Researcher: The target is a DUF2147 domain-containing protein from Alphaproteobacteria: MLRTIAAAAAFSCVAVAAQASELDGLWTTPTDGGVVEIFDCGGGVCARVVDAGPLRGQPGLTDIRNKDHALRGRPLKGLLVLQGFRGGPKTWAGGKAYDPATGDAAQTATLTLVSGQVLHVKGCVGPFCRTQVWRRKADAAL

The starting nanobody, numbered sequentially along its chain, is: QVQLQESGGGLVQPGGSLRLSCAASGTDISDLAMGWYRQAPGKERELVASILISGRTKYAESVEGRFTISRDNVKNTLYLQMNSLKPEDTAMYYCRDIFASSWGQGTQVTVSS

Modeller: All structures and binding changes discussed here are computed predictions, not laboratory measurements.

Researcher: What does R56T+K58Y do in CDR2?

Modeller: It is expected to hurt badly, and no reliable pose emerges. The binder's Arg56 forms a salt bridge with the target's Asp139, which Lys58 grazes. Removing both positive charges beside that acid is a plausible cause, though neither mutation is tested alone.

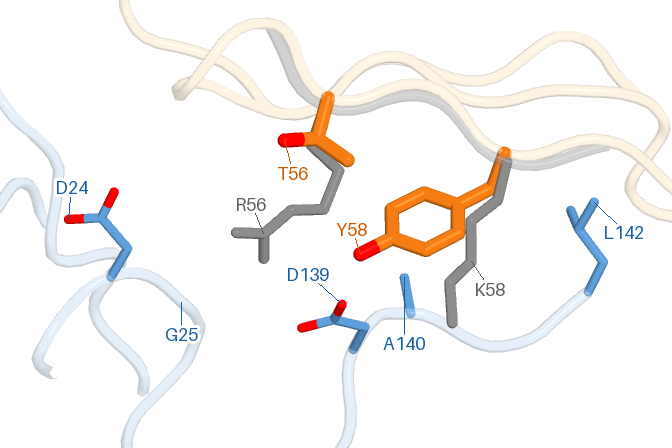
R56T+K58Y overlaid on the earlier pose near the target's Asp139, with old side chains gray, new ones orange and target residues blue. These views use one predicted model apiece and draw its polar contacts as dashes; the discussion ignores those that don't recur across predictions.

Researcher: And Y59F+F99M?

Modeller: This mutant is predicted to be damaging, with an uncertain pose. In the binder, Tyr59 of CDR2 has no stable contact, while Phe99 of CDR3 rests against the target's Val50, Asp51 and Lys137. Flexible methionine may replace that ring poorly, but the two effects cannot be separated.

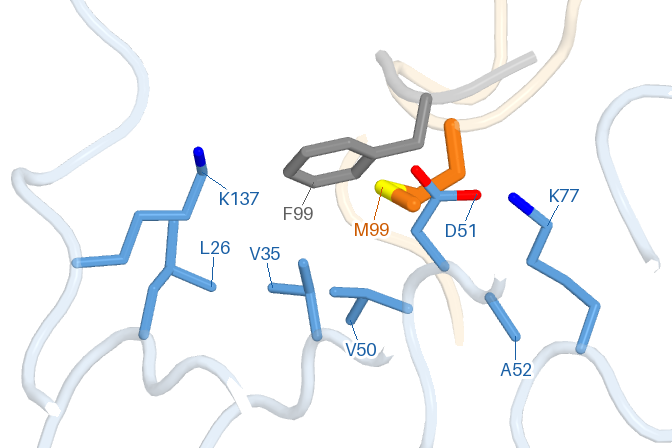
F99M overlaid on the earlier pose near the target's Val50, Asp51 and Lys137.

Researcher: What about I98P in CDR3?

Modeller: It is expected to hurt severely, leaving no dependable pose. The binder's Ile98 has no lasting target contact, so lost contacts don't explain this. Proline may distort the backbone that positions its neighbours, Asp97 and Phe99.

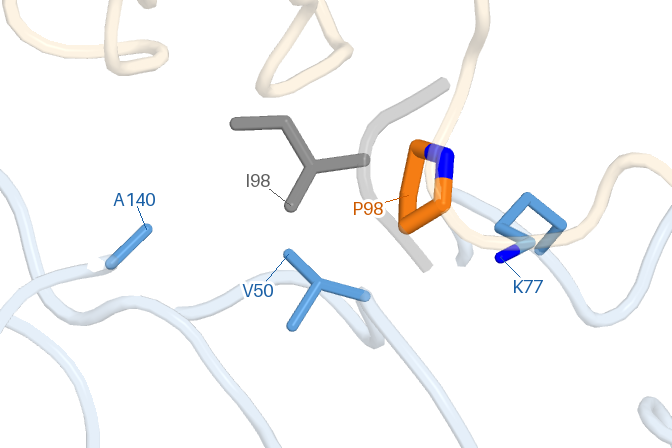
I98P overlaid on the earlier pose, with the target's Val50, Lys77 and Ala140.

Researcher: How does L32H+A33V fare in CDR1?

Modeller: It is predicted to be advantageous and becomes the best design so far. Histidine keeps leucine's contact with the target's Lys77, and valine reaches the target's Val50, adding a hydrophobic contact that alanine lacked. Elsewhere, the binder's Leu47 meets the target's Ala141, and its Lys58 forms a salt bridge to Asp139. The credit belongs to the pair.

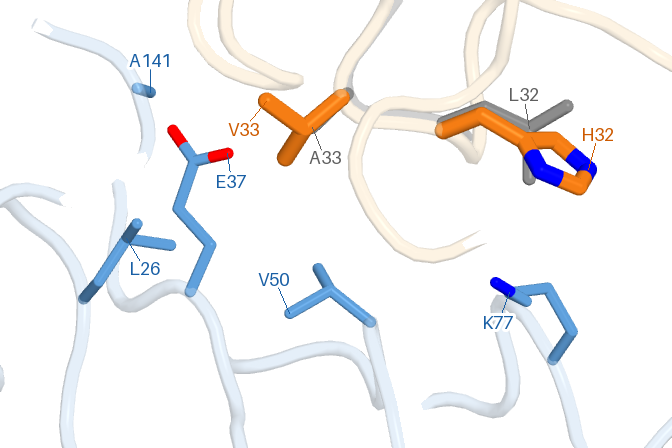
L32H+A33V with the target's Val50 and Lys77.

Researcher: With those in place, what does S50G do?

Modeller: It is predicted to be very damaging, and the binder has no convincing placement. Its Ser50, in CDR2, only brushes the target's Ala141, which hardly explains so large a loss. Glycine might loosen the strand supporting the loop.

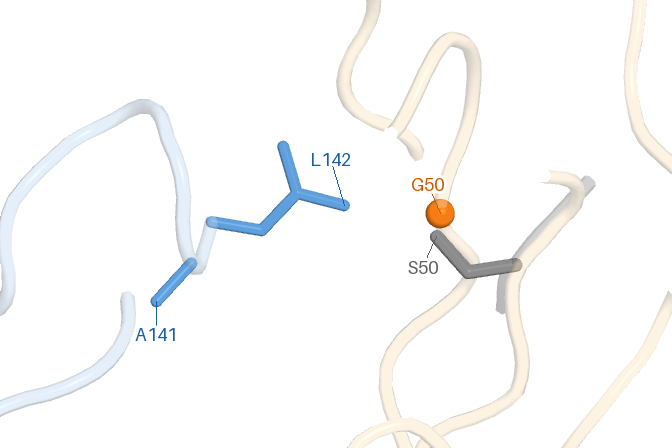
S50G near the target's Ala141 and Leu142.

Researcher: And S54K, further along CDR2?

Modeller: That is expected to hurt greatly, with no trustworthy pose. The binder's Ser54 hydrogen-bonds to the target's Glu37 through both backbone and side chain. Although lysine complements that acid's charge, it may be too long for this spot.

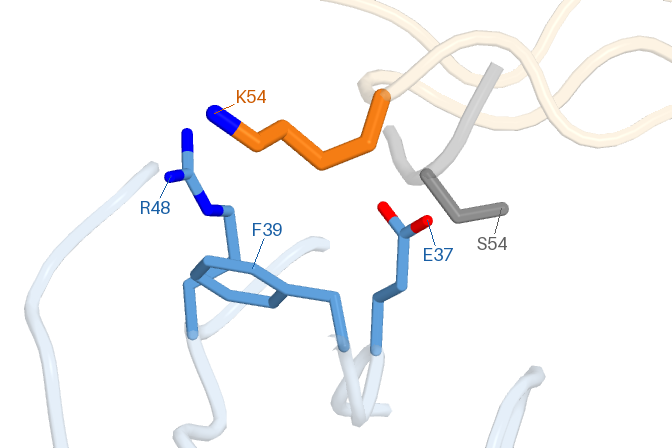
S54K near the target's Glu37, Phe39 and Arg48.

Researcher: What happens with H32I?

Modeller: It is expected to hurt, so histidine stays. Isoleucine still touches the target's Lys77, and the binder's Phe99 gains contact with the target's Val35, so the contacts don't account for the decline.

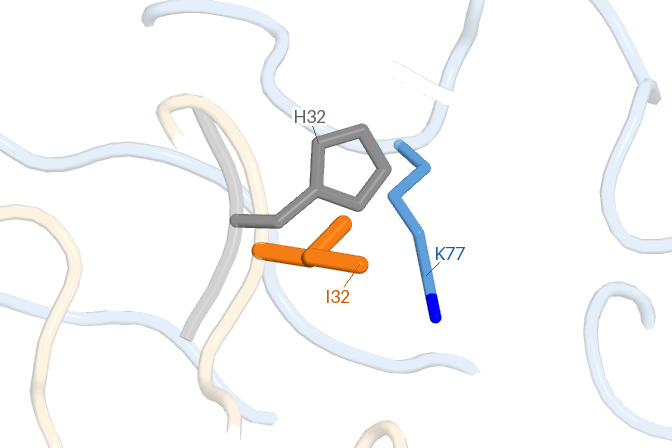
H32I beside the target's Lys77.

Researcher: What about A100D in CDR3?

Modeller: This is expected to help, and it joins the best design so far. Alanine hardly reaches the target's Lys77, whereas aspartate forms a salt bridge with it. That charge pairing appears to outweigh some lost packing between the binder's Lys58 and the target's Asp139.

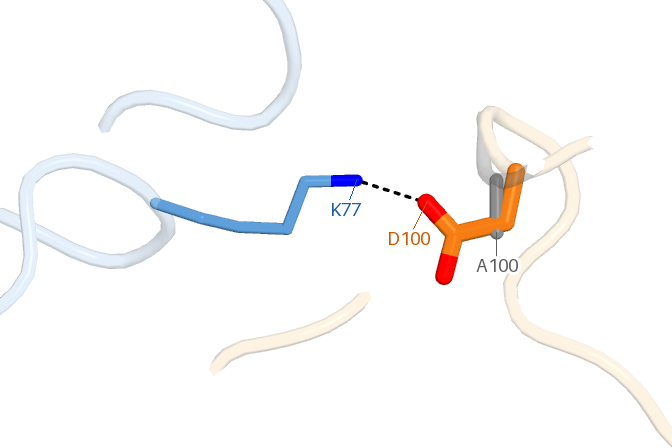
A100D beside the target's Lys77.

Researcher: And D31I in CDR1?

Modeller: It is predicted to be highly advantageous and is carried forward. Aspartate forms a salt bridge with the target's Arg48; isoleucine gives that up but lies against both Arg48 and Gly78. Nonpolar packing seems worth more here than the charge pair, even though the binder's Ser50 loses a hydrogen bond to the backbone of the target's Ala141.

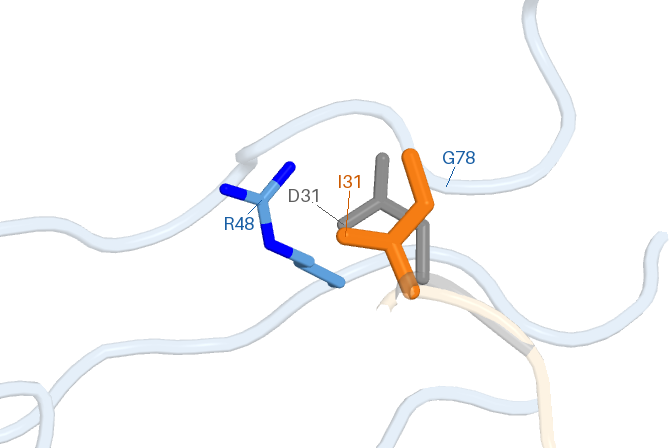
D31I with the target's Arg48 and Gly78.

Researcher: What does S54G do?

Modeller: It is predicted to be tolerated, about level with the best design so far, which stays unchanged. Glycine loses serine's side-chain hydrogen bond to the target's Glu37 but keeps the backbone one, suggesting that the hydroxyl is dispensable.

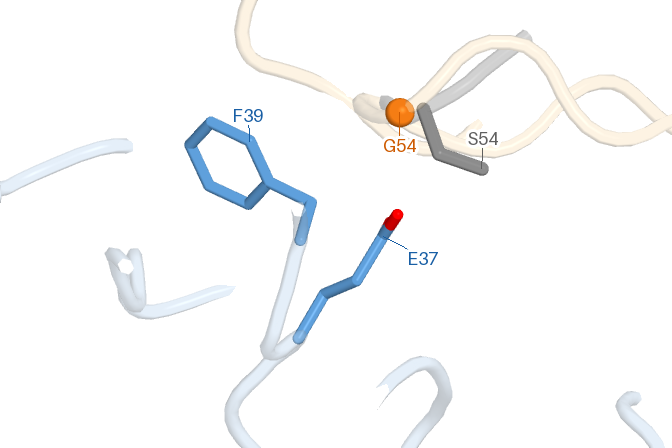
S54G near the target's Glu37 and Phe39.

Researcher: How about F99D?

Modeller: It is expected to hurt badly, and the pose becomes unreliable. The binder's ring now contacts the target's Val35, Val50, Asp51 and Lys137. Aspartate probably forfeits that packing while placing a negative charge near two valines and another acid.

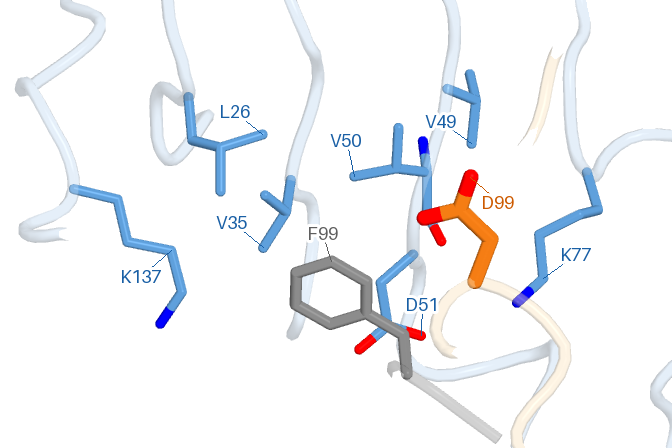
F99D overlaid on the earlier pose near the target's Val35, Val50, Asp51 and Lys137.

Researcher: And V33L+F99E?

Modeller: The pair is predicted to be severely damaging, with no clear pose. Both original binder residues touch the target's Val50. Glutamate may suit that patch as poorly as aspartate does, and leucine could crowd it, though its own effect is unknown.

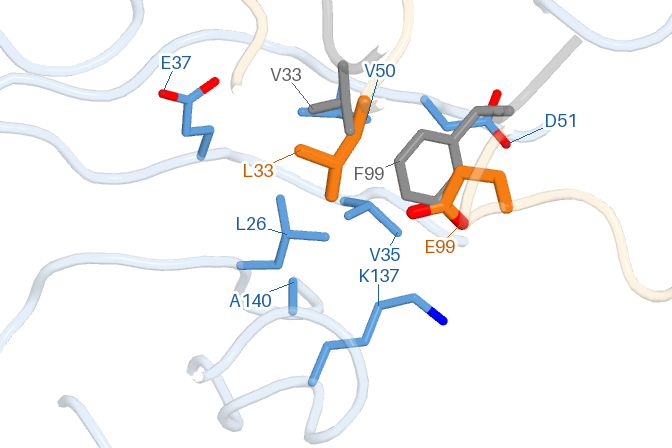
V33L+F99E near the target's Val35, Val50, Asp51 and Lys137.

Researcher: What about L52D+S54T in CDR2?

Modeller: A large loss: it is expected to hurt, and its placement is uncertain. The binder's Leu52 lies against the target's Glu37, to which Ser54 hydrogen-bonds. Aspartate could repel that acid, and branched threonine may fit poorly; either or both could be responsible.

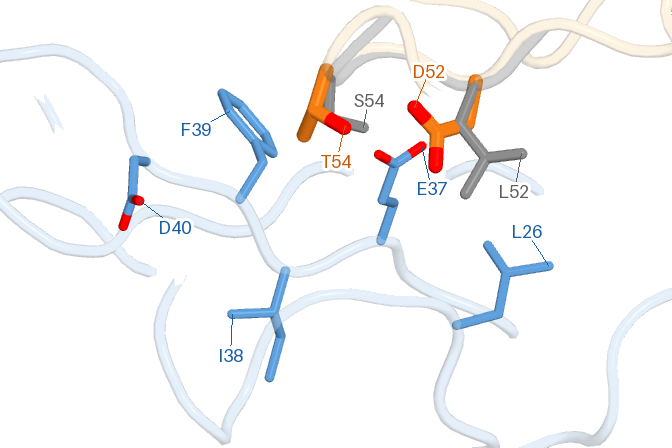
L52D+S54T overlaid on the earlier pose near the target's Glu37 and Phe39.

Researcher: What does Y59L change?

Modeller: Little: it is predicted to be tolerated and is not kept. Tyrosine and leucine both just skim the target's Leu142. The binder's Asp97 gains packing with the target's Lys77, without evident benefit.

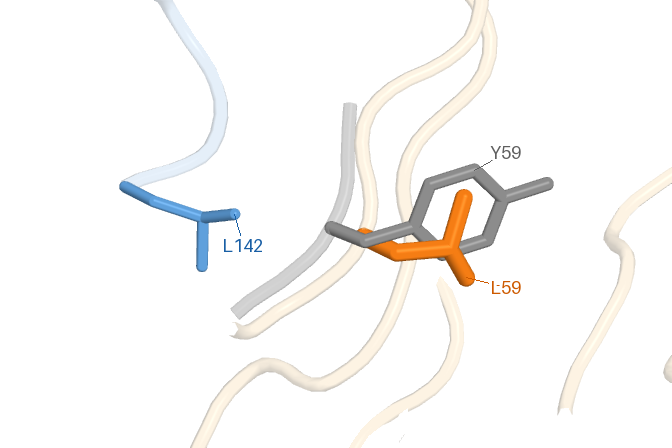
Y59L near the target's Leu142.

Researcher: And Y59A+D100E?

Modeller: This mutant is expected to be neutral, so the best design so far stands. Alanine, like tyrosine, makes only glancing contact with the target's Leu142. Glutamate preserves the salt bridge to the target's Lys77 and adds packing, suggesting that either acid serves.

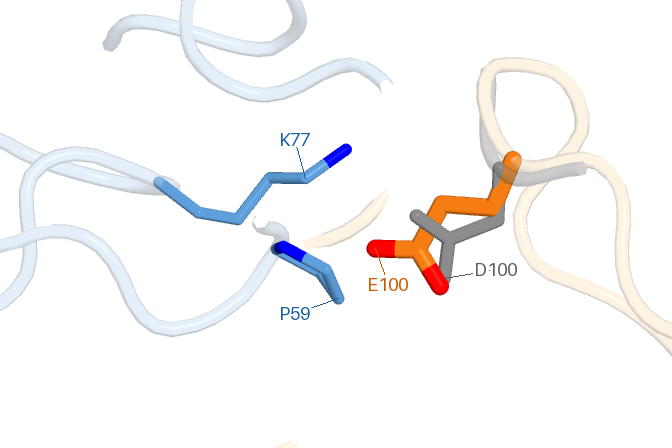
D100E with the target's Pro59 and Lys77.

Researcher: How does H32D+F99E fare?

Modeller: It is predicted to be very damaging and yields no credible pose. It replaces the histidine against the target's Lys77 and the ring against the target's Val35 and Val50. The loss fits the other mutants with an acid at binder position 99, so it says little about Asp32 itself.

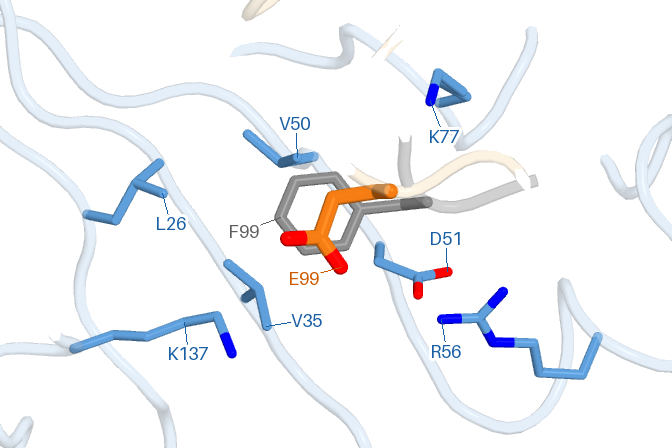
F99E near the target's Val35, Val50, Asp51 and Lys137.

Researcher: What about S54G+K58N?

Modeller: It is expected to help and becomes the best design so far. Glycine again keeps the backbone bond to the target's Glu37. Asparagine trades lysine's salt bridge with the target's Asp139 for a hydrogen bond, staying in close contact, while the binder's Arg56 regains its bridge to that acid. The binder's Asp97 and Ile98 also gain packing with the target's Lys77 and Leu142, respectively. Since S54G alone is neutral, K58N probably drives the gain, perhaps by making room for the arginine.

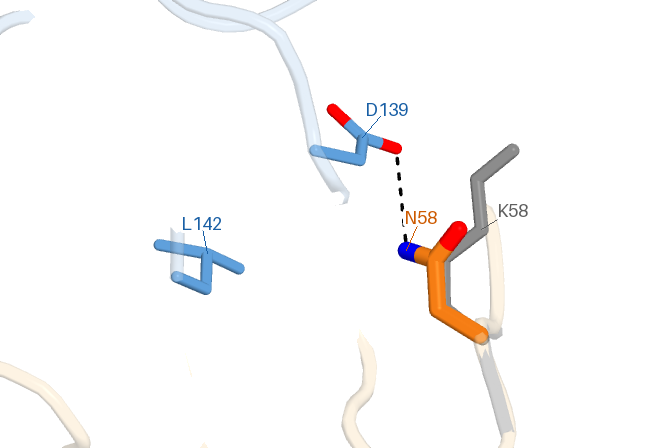
K58N with the target's Asp139 and Leu142.

Researcher: And I31L+H32L in CDR1?

Modeller: It is expected to hurt greatly and is not kept. The binder's Leu31 retains contact with the target's Arg48 but misses Gly78. Its Leu32 still touches the target's Lys77, though Asp97 loses packing there. Side-chain shape may matter, but neither mutation can be blamed alone.

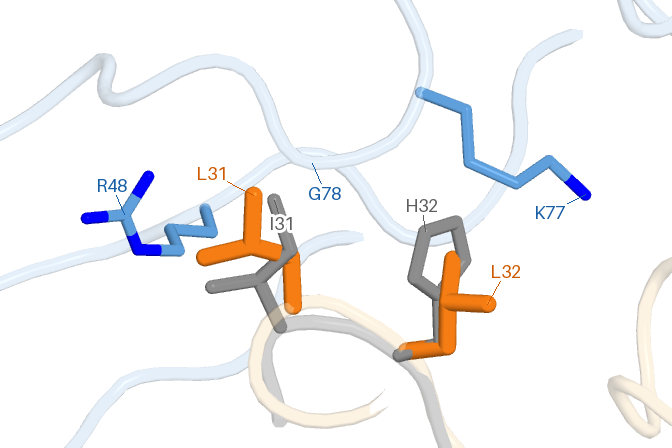
I31L+H32L with the target's Arg48, Lys77 and Gly78.

Researcher: Which design is best overall?

Modeller: The one carrying D31I+L32H+A33V+S54G+K58N+A100D. It is predicted to bind far better than the start, with a confidently modelled interface: QVQLQESGGGLVQPGGSLRLSCAASGTDISIHVMGWYRQAPGKERELVASILIGGRTNYAESVEGRFTISRDNVKNTLYLQMNSLKPEDTAMYYCRDIFDSSWGQGTQVTVSS

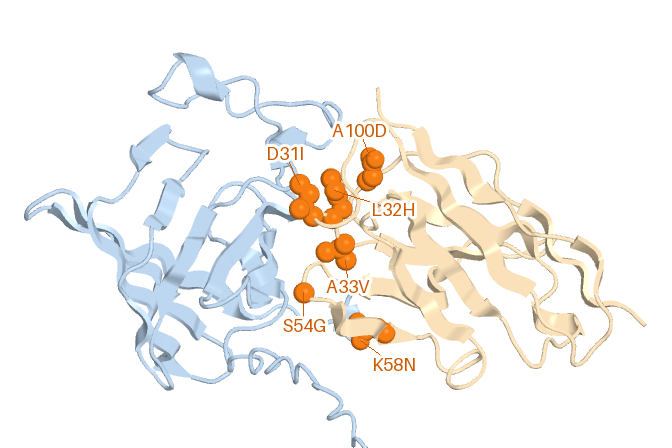
The final complex, with the target pale blue, the binder pale orange and side chains that differ from the start as orange spheres.

Researcher: What does this target want from a binder?

Modeller: In CDR1, the predictions favor isoleucine at 31 against the target's Arg48 and Gly78, histidine at 32 beside Lys77, and valine at 33 against Val50.

In CDR2, they favor keeping Leu52 and Ile53 against the target's Glu37, with Ile53 also covering the target's Phe39 and Arg48. A small residue at 54 suits the backbone hydrogen bond to Glu37. The binder's Arg56 and Asn58 engage the target's Asp139, while position 59 is permissive.

In CDR3, they favor phenylalanine at 99 against the target's Val50, Asp51, Lys137 and Leu142, and acids at 97 and 100 near the target's Lys77, although only Asp97 shows that salt bridge in the final model.

They disfavor acids at binder position 99, lysine at 54, isoleucine at 32, proline at 98 and glycine at 50, as well as replacing Arg56 and Lys58 together with threonine and tyrosine.